# An antibody Fv against a bacterial DNA alkylation repair enzyme

The antibody covers a surface of a bacterial DNA alkylation repair enzyme where helices and loops present aromatic side chains among lysines and arginines. All structures and binding outcomes here are computed predictions, and none comes from an assay.

Target sequence: MGFFANSKHGLAKAFEWSKHENEFIKRAGFVIMAAYGFADKAAGNEVFEQFFPVIEREANDDRIYVKKAVNWTLRNVGKRNVDLKKRAIVVAKRILAINSKSAKWIAKNAINELEKPDVNILNYPRNIYKPALLRVNR

Starting design: VH: EVKLVESGGGLVKPGGSLKLSCAASGFEVDDYVMSWIRQTPEKRLEWVATINEFMDDTYYPDSVKGRFTISKDNARNTLYLQMSSLRSGDTALYYCTREDSASNAFDVWGQGTTVTVSS VL: DVLMTQTPLSLPVSLGDQASISCRSSQSVLSDNGVNALEWYLQKPGQSPKLLIYKASYRHSGVPDRFSGSGSGTDFTLKISRVEAEDLGVYYCFQGKDSPLTFGSGTKLEIK

Co-folded model of the target and the binder:
Amino acid sequence: MGFFANSKHGLAKAFEWSKHENEFIKRAGFVIMAAYGFADKAAGNEVFEQFFPVIEREANDDRIYVKKAVNWTLRNVGKRNVDLKKRAIVVAKRILAINSKSAKWIAKNAINELEKPDVNILNYPRNIYKPALLRVNR
Amino acid sequence: EVKLVESGGGLVKPGGSLKLSCAASGFEVDDYVMSWIRQTPEKRLEWVATINEFMDDTYYPDSVKGRFTISKDNARNTLYLQMSSLRSGDTALYYCTREDSASNAFDVWGQGTTVTVSS
Amino acid sequence: DVLMTQTPLSLPVSLGDQASISCRSSQSVLSDNGVNALEWYLQKPGQSPKLLIYKASYRHSGVPDRFSGSGSGTDFTLKISRVEAEDLGVYYCFQGKDSPLTFGSGTKLEIK
Repeated sequence: MGFFANSKHGLAKAFEWSKHENEFIKRAGFVIMAAYGFADKAAGNEVFEQFFPVIEREANDDRIYVKKAVNWTLRNVGKRNVDLKKRAIVVAKRILAINSKSAKWIAKNAINELEKPDVNILNYPRNIYKPALLRVNR
Repeated sequence: EVKLVESGGGLVKPGGSLKLSCAASGFEVDDYVMSWIRQTPEKRLEWVATINEFMDDTYYPDSVKGRFTISKDNARNTLYLQMSSLRSGDTALYYCTREDSASNAFDVWGQGTTVTVSS
Repeated sequence: DVLMTQTPLSLPVSLGDQASISCRSSQSVLSDNGVNALEWYLQKPGQSPKLLIYKASYRHSGVPDRFSGSGSGTDFTLKISRVEAEDLGVYYCFQGKDSPLTFGSGTKLEIK
């Protein structure tokens, strides 16, 4: 199934779903945000700067599939370029301060990856590891 | 401190089944891409299976697809390889590996467990 | 399948010599995002393989700087500037771009 049939519609849906009480719908919201970070090479940083408050708001959700999707979104946004990497590290450090097991894990995991010297979104060399929604030809 | 230990290898007849285990310590298997890689008696290295940290998607070469299943148990911090319909060509030393998320390379390997498929 | 061809298959050297190992892929291992999905592993006698080089040219943590990787696309080289006794073993290149993920057949480094 293609998640990018309409990128404007998909992003609006992602923000809506990121608030949803159902674990898998909320996960889907974050998966769409992460996929945007990977797939939309042309979008300006201001699009992705909107994701940081949402990531931070939901970082204390301890449900495992939400926690992993929030983390993946933070990492993918932070791997777009140097400016977004700096911003994502700042956000991760704020998340680290939240008194929550999920927030501490999300933050530590993201900092570990993003502070490595050669990391960026171009660091997806294995085609087989791309999620199915990201393997759709453009 | 970071360590992978494989077990469950042995002698099996063609057509048989075997389940390998890989106990991890020093990190959570759920946080990393994990793989099985085997080394044949001729010392060739062959990729066998991968489970990613995102949605637990699994990947296999055609040579084992449909016969092998990679899985994990997060509570036991253990990776598994269920093998069935074994052939003599599956005889190998089976390594468990971890991929580092930034390098996308196999940065931790176990010592391996030997599977021998013989009549 | 992407065939990884290593040369030479056996490389005898004296301690302190420079060593050079070639790896050629049957298809480009340069990913869509400009990264060469090419790794080098060393398997010392009686040991598991260990990561040396990833993304063609980056040394893994703890790997001495006498090891260097270079190349792009289909042709890659691992160099050891001053061979030491602990460098003995089999060197494998690996492409991580396309399924099935594949290793080269290995180059055995032997000290005369």

Numbering is sequential along each chain, not by an antibody scheme. Binder residues are marked heavy-chain or light-chain, and unmarked residues belong to the target. Each variant is built on, and compared with, the best design so far.

## 1. Heavy-chain S101T; light-chain S31G and K97R

Heavy-chain Ser101 grazes Arg75 and Glu113. Light-chain Ser31 hydrogen-bonds to the Pro125 backbone, and light-chain Lys97 pairs backbone to backbone with Asn127. The variant is predicted to be deleterious and is dropped. It has no reliable pose, so the cause cannot be traced.

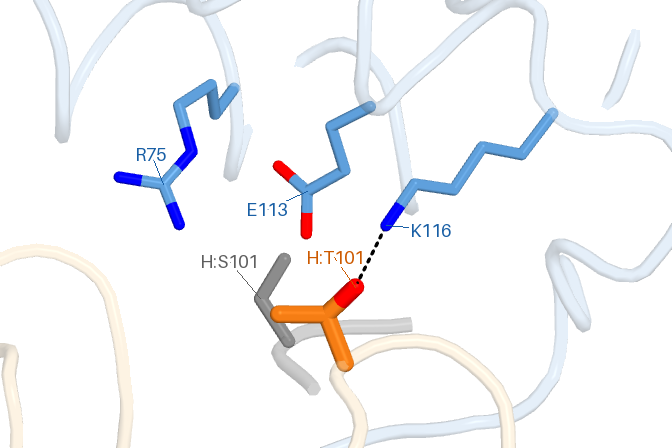
Heavy-chain S101T, with the old side chain gray, the new one orange, and target Arg75, Glu113 and Lys116 blue. Throughout, dashed lines are the polar contacts of just the one model drawn; the text counts only contacts that most of the models share.

## 2. Heavy-chain D100Y

Heavy-chain Asp100, in CDR-H3, forms a salt bridge with Lys116. The mutation is predicted to be neutral, and the starting design stays. Tyrosine packs against the same lysine, perhaps making up for the lost charge pair.

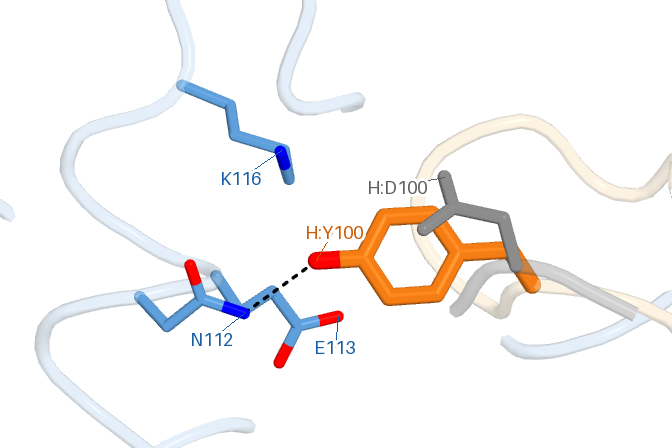
Heavy-chain D100Y beside target Asn112, Glu113 and Lys116.

## 3. Light-chain K97D

Light-chain Lys97, in CDR-L3, holds Asn127 through a bond between backbones. The modelled interaction gets stronger, and the mutation is kept. Aspartate makes a different hydrogen bond to Asn127, and its negative charge probably suits this basic surface better than lysine's positive one.

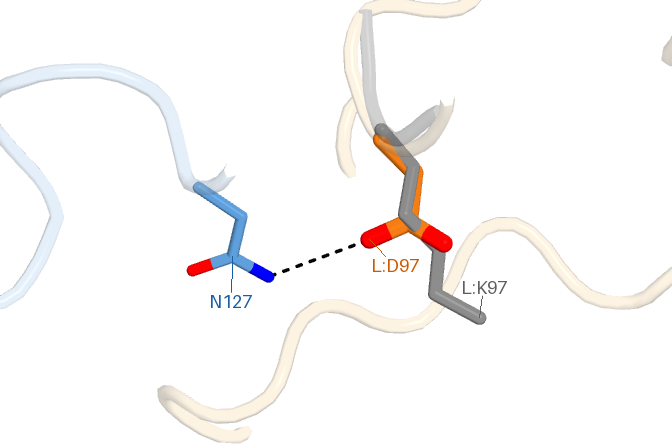
Light-chain K97D near target Asn127, with the old binder laid onto the new pose.

## 4. Heavy-chain D30T; light-chain D32Y, Y54Q and G96K

Heavy-chain Asp30 forms a salt bridge with Lys68. Light-chain Asp32, Tyr54 and Gly96 lightly touch Asn127, Asp118 and Arg126, respectively. Predicted to be deleterious, this set is discarded. No dependable pose emerges, though removing two acids and placing lysine near Arg126 may be electrostatically unfavorable.

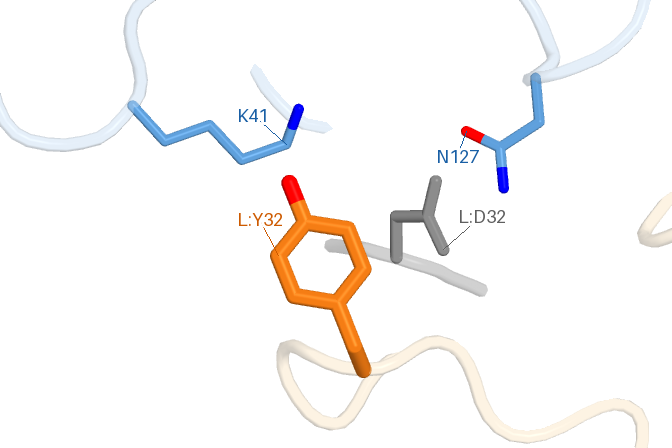
Light-chain D32Y near target Lys41 and Asn127, with the variant laid onto the earlier pose.

## 5. Heavy-chain D31E, V33N and F54I

Heavy-chain Asp31 skims Lys68, Trp105 and Asn109, heavy-chain Val33 rests on Tyr129, and heavy-chain Phe54 covers Val31, Lys68, Ala69 and Trp72. The modelled interaction gets much stronger, and all three mutations carry forward.

Glutamate packs against Trp105 and hydrogen-bonds to it, asparagine stays on Tyr129, and isoleucine retains only Trp72. Glutamate's longer reach may help, but no mutation can be credited alone.

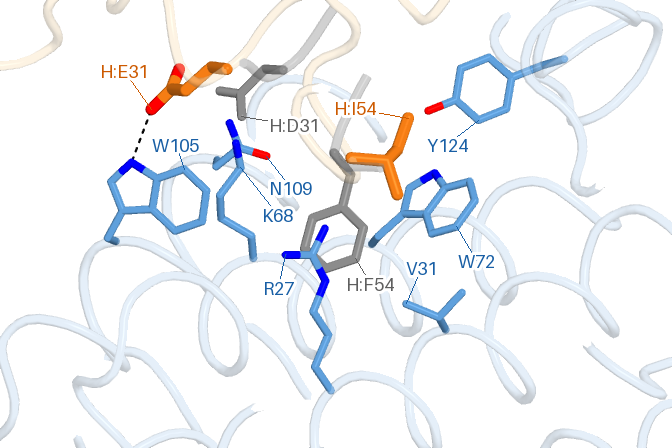
Heavy-chain F54I and D31E with target Val31, Lys68, Trp72 and Trp105.

## 6. Light-chain L30V, S31D and S99W

Light-chain Leu30 makes a backbone hydrogen bond to Arg138. Light-chain Ser31 brushes Asn123 and Arg138, and light-chain Ser99 brushes Ile128. The combination is predicted to be deleterious and is not kept.

Tryptophan packs against Ile128, but neither mutated CDR-L1 residue holds a steady contact, and heavy-chain Glu99 stops packing against Arg126. These losses may outweigh the gain.

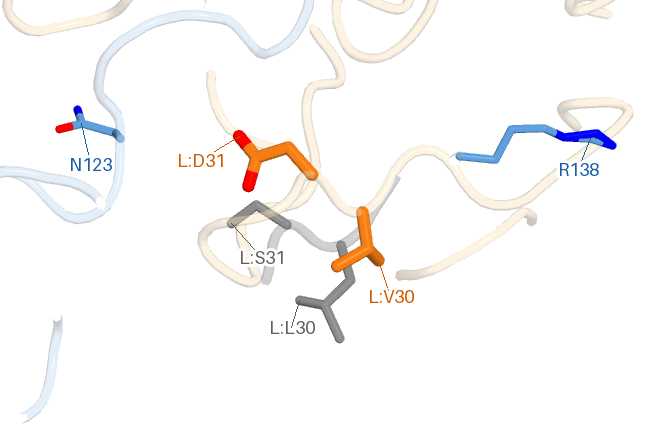
Light-chain S31D and L30V near target Asn123 and Arg138.

## 7. Heavy-chain I54V and N104K; light-chain Y58F

Heavy-chain Ile54 rests on Trp72, and heavy-chain Asn104 hydrogen-bonds to Asn123 and Arg126. Light-chain Tyr58 has no stable contact. The modelled interaction gets much weaker, so the variant is dropped.

Valine still reaches Trp72, and phenylalanine stays unengaged. Lysine keeps the backbone bond to Arg126 but loses Asn123 and approaches Arg75, making repulsion a likely contributor.

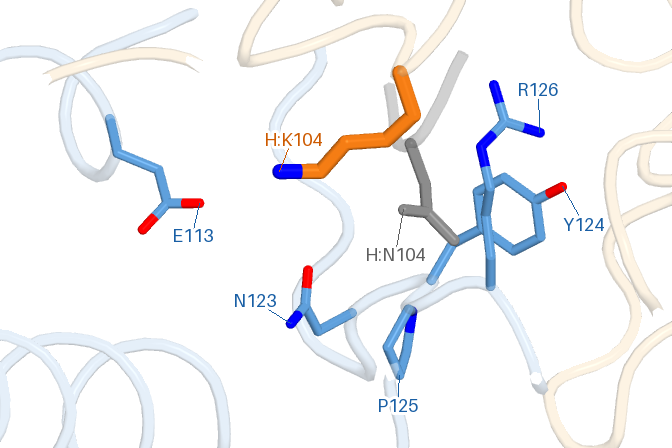
Heavy-chain N104K beside target Asn123, Tyr124 and Arg126.

## 8. Heavy-chain M55F

Heavy-chain Met55, in CDR-H2, lies against Arg27. This mutation is predicted to be deleterious, and methionine stays. The ring adds contacts with Val31 and Trp72, but heavy-chain Glu53 loses its hydrogen bond to Tyr124, and contacts with Val119 and Asn123 disappear. In this pose, fitting the rigid ring may disturb other parts of the interface.

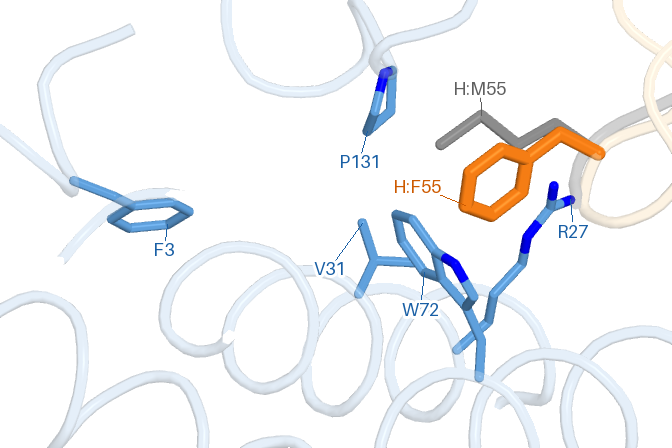
Heavy-chain M55F among target Arg27, Val31 and Trp72.

## 9. Heavy-chain E53L; light-chain A37M and Y54N

Heavy-chain Glu53 forms a salt bridge with Arg75 and hydrogen bonds with Tyr124 and Lys68. Light-chain Ala37 and Tyr54 graze Asn123 and Asp118, respectively. The modelled interaction weakens, and the set is discarded.

None of the new residues makes a firm contact, and heavy-chain Asp30 loses its bonds to Lys68. Leucine cannot replace a carboxylate's polar interactions, which plausibly explains part of the decline.

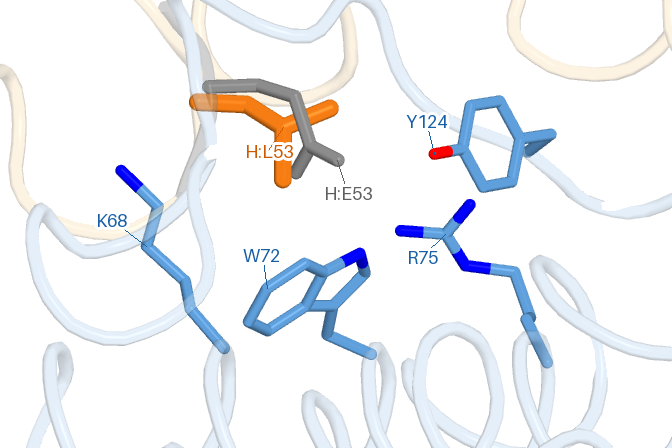
Heavy-chain E53L with target Lys68, Trp72, Arg75 and Tyr124.

## 10. Heavy-chain E53Y and M55F; light-chain D97L and S99G

Heavy-chain Glu53 pairs with Arg75, and light-chain Asp97 now pairs with Arg138. Heavy-chain Met55 meets Arg27, while light-chain Ser99 skims Ile128. Together the mutations are predicted to be deleterious, and none is kept.

Tyrosine hydrogen-bonds to Arg75, phenylalanine spreads over Phe3, Arg27, Val31 and Trp72, leucine meets Asn127, and glycine still skims Ile128. The added packing may not repay the lost salt bridges.

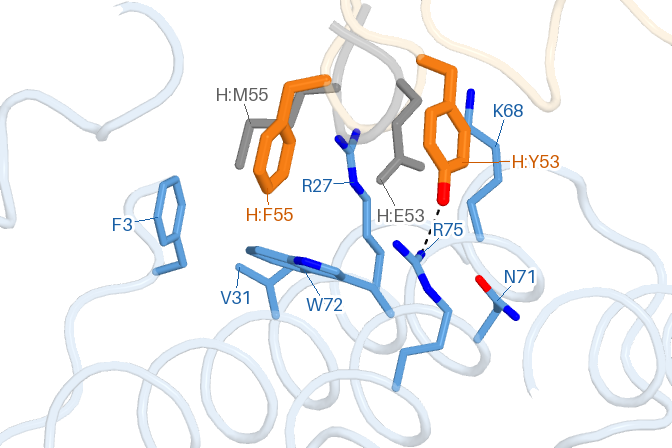
Heavy-chain M55F and E53Y near target Arg27, Val31, Trp72 and Arg75.

## 11. Heavy-chain M55R; light-chain S28T, Y58N and D97E

Heavy-chain Met55 rests on Arg27. Light-chain Ser28 grazes Arg138, light-chain Asp97 pairs with it, and light-chain Tyr58 has no steady partner. The modelled interaction becomes far weaker, and the variant is dropped.

Glutamate preserves the salt bridge and threonine packs against Arg138. The new arginine, however, sits close to Arg27, so like-charge repulsion is the leading suspect.

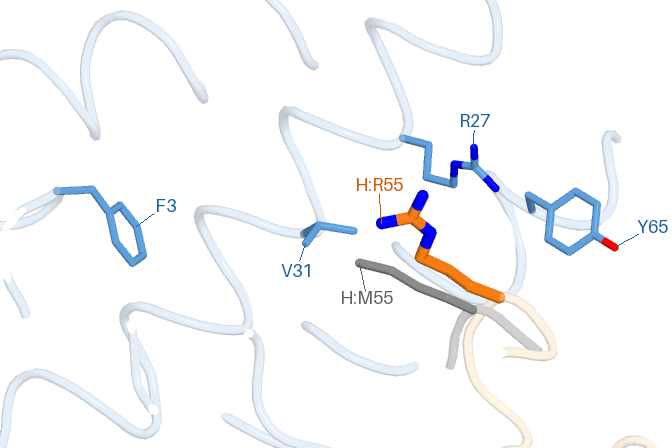
Heavy-chain M55R beside target Phe3, Arg27, Val31 and Tyr65.

## 12. Heavy-chain M55F; light-chain S31D, D97T and S99W

Heavy-chain Met55 again starts on Arg27, and light-chain Asp97 on Arg138. Light-chain Ser31 brushes Asn123 and Arg138, and light-chain Ser99 brushes Ile128. The set is predicted to be beneficial and becomes the best design so far.

The pose shifts. Phenylalanine covers Arg27, Val31, Lys68, Ala69, Trp72 and Leu133, while tryptophan packs against Ile128 and Tyr129 and hydrogen-bonds to the Ile128 backbone. Aspartate meets Asn127, and threonine gives up the salt bridge. Three of these mutations appear in earlier, weaker variants, suggesting that their value depends on the combination and the shifted pose.

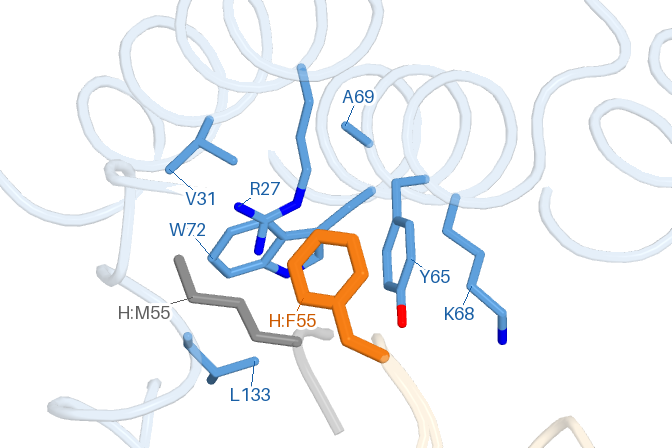
Heavy-chain M55F among target Val31, Lys68, Ala69, Trp72 and Leu133.

## 13. Heavy-chain Y32H and N104F; light-chain D98N

Heavy-chain Tyr32 hydrogen-bonds to Lys116, heavy-chain Asn104 holds Arg126, and light-chain Asp98 just reaches Ile128. The variant is predicted to be strongly deleterious and is discarded.

Phenylalanine lies along Tyr124, Pro125 and Arg126, and the new asparagine still grazes Ile128. Histidine loses Lys116, however, and neighboring hydrogen bonds to Trp105 and Asn112 vanish. The cost probably includes this loosening of CDR-H1.

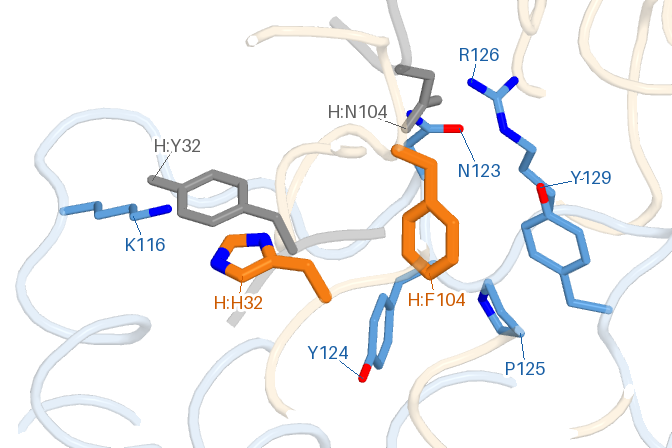
Heavy-chain N104F and Y32H with target Lys116, Tyr124, Pro125 and Arg126.

## 14. Heavy-chain E31S and N52W; light-chain D32N

Heavy-chain Glu31 hydrogen-bonds to Asn112, heavy-chain Asn52 rests on Tyr129, and light-chain Asp32 lies against Asn127. The predicted effect is neutral, so nothing is carried forward.

Tryptophan adds Trp72, Ala132 and Leu133, and serine bonds to Asn109. Meanwhile the Asn127 contact fades and heavy-chain Tyr32 loses its bond to Lys116, so gains and losses may cancel.

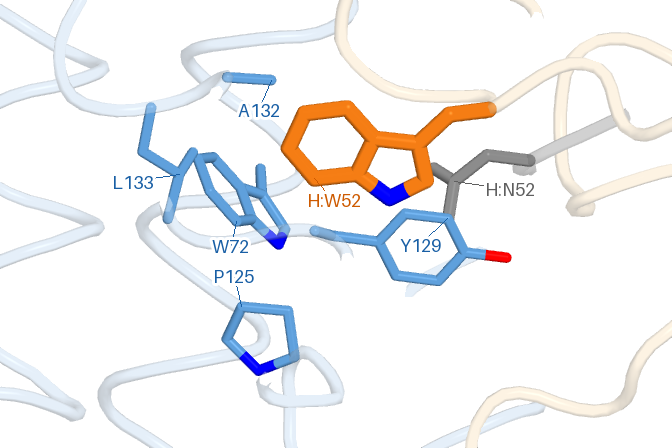
Heavy-chain N52W near target Trp72, Tyr129, Ala132 and Leu133.

## 15. Heavy-chain E28D, S103R and F106W

Heavy-chain Glu28 in CDR-H1, and heavy-chain Ser103 and Phe106 in CDR-H3, have no lasting target contact. The modelled interaction gets stronger, and all three mutations are kept. Only aspartate reaches the target, faintly, at Asn112. The contacts do not explain the gain, although an effect on loop shape is possible.

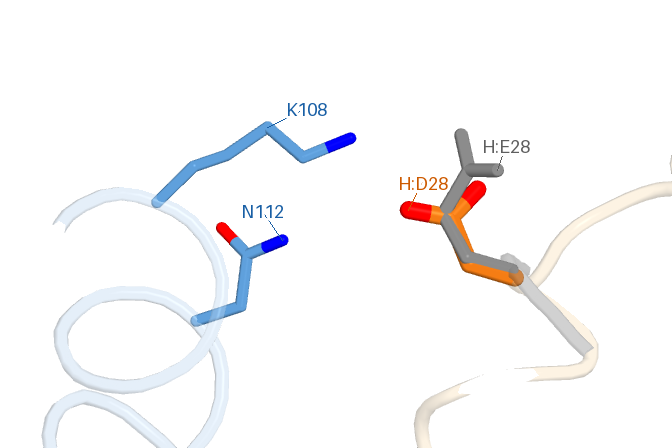
Heavy-chain E28D near target Lys108 and Asn112.

## 16. Heavy-chain F55T; light-chain D32T and G96R

Heavy-chain Phe55 covers the patch around Val31 and Trp72. Light-chain Asp32 meets Asn127, and the backbone of light-chain Gly96 hydrogen-bonds to Arg126. Predicted to be strongly deleterious, the set is dropped.

Without a trustworthy pose, reasons are tentative. Threonine may be too small for the patch, and arginine may crowd and repel Arg126.

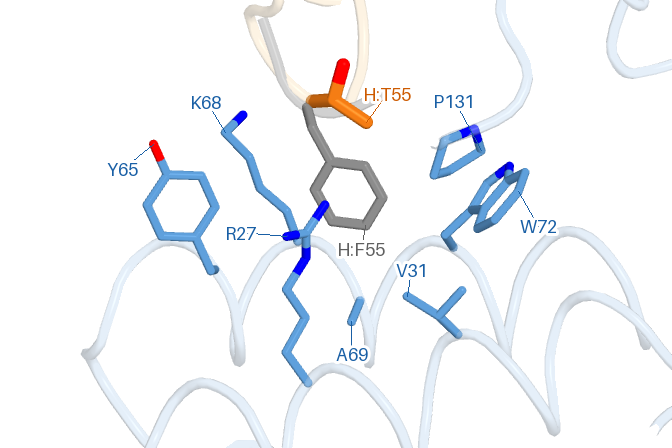
Heavy-chain F55T near target Val31, Lys68 and Trp72, with the variant laid onto the earlier pose.

## 17. Heavy-chain N33G and I54F; light-chain N33P

Heavy-chain Asn33 rests on Tyr129 and heavy-chain Ile54 on Trp72, while light-chain Asn33 skims Asn123 and Pro125. The modelled interaction weakens greatly, and the variant is discarded.

Glycine and proline make no steady contact. In a shifted pose, phenylalanine lies against Phe38, Tyr124, Pro125, Tyr129 and Leu133, and CDR-H1 loses hydrogen bonds to Trp105, Asn112 and Lys116. That rearrangement probably costs more than the ring gains.

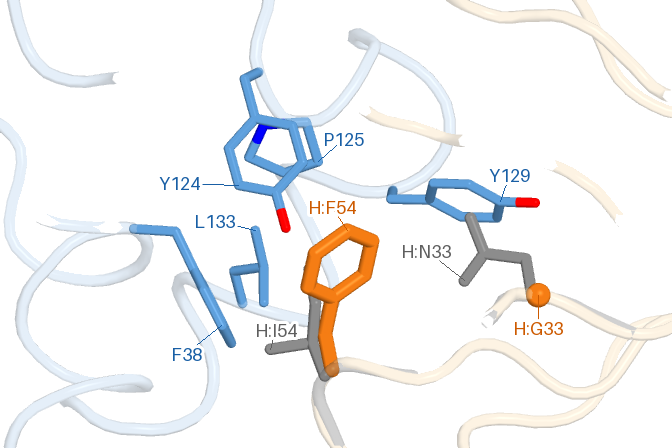
Heavy-chain I54F and N33G near target Phe38, Tyr124 and Tyr129, with the old binder laid onto the new pose.

## The resulting design

The best design overall is variant 15, which also carries the changes from variants 3, 5 and 12, with threonine superseding aspartate at light-chain position 97. Its modelled interaction is far stronger than the starting design's, and its interface is confidently predicted.

Final design: VH: EVKLVESGGGLVKPGGSLKLSCAASGFDVDEYNMSWIRQTPEKRLEWVATINEIFDDTYYPDSVKGRFTISKDNARNTLYLQMSSLRSGDTALYYCTREDSARNAWDVWGQGTTVTVSS VL: DVLMTQTPLSLPVSLGDQASISCRSSQSVLDDNGVNALEWYLQKPGQSPKLLIYKASYRHSGVPDRFSGSGSGTDFTLKISRVEAEDLGVYYCFQGTDWPLTFGSGTKLEIK

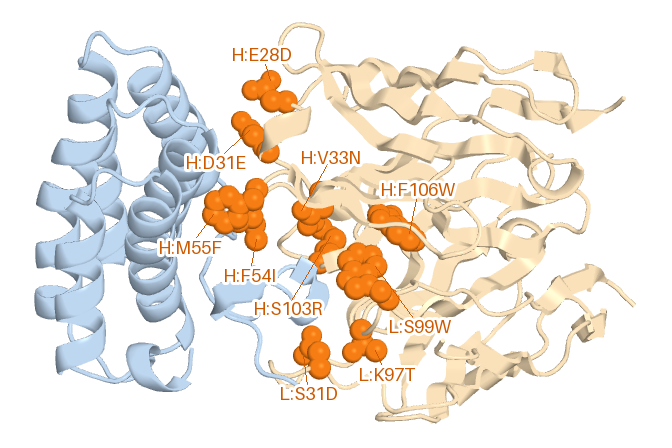
The final complex, with the target pale blue, the binder pale orange, and side chains that differ from the start as orange spheres.

## What this target wants from a binder

The predictions favor acids facing the target's basic residues: heavy-chain Glu31, Glu53, Asp56 and Glu99 pair with Lys116, Arg75, Lys68 and Arg126, respectively. They also favor a polar CDR-H1, where heavy-chain Asp30, Glu31 and Tyr32 hydrogen-bond to Trp105, Asn112 and Lys116.

Packing centers on two patches. Around Trp72, the favored pairing is an aliphatic residue at heavy-chain 54 and an aromatic one at heavy-chain 55. Ile128 and Tyr129 take a large aromatic, light-chain Trp99. The two rings are part of a predicted gain only when introduced together, alongside other light-chain mutations.

The predictions disfavor positive charge near the target's arginines, at heavy-chain 55 and 104 and light-chain 96. They favor keeping heavy-chain Glu53, heavy-chain Asn104 and light-chain Gly96, although this evidence comes from combined mutations. They also argue against adding bulk for its own sake, since extra packing often comes at the expense of hydrogen bonds elsewhere.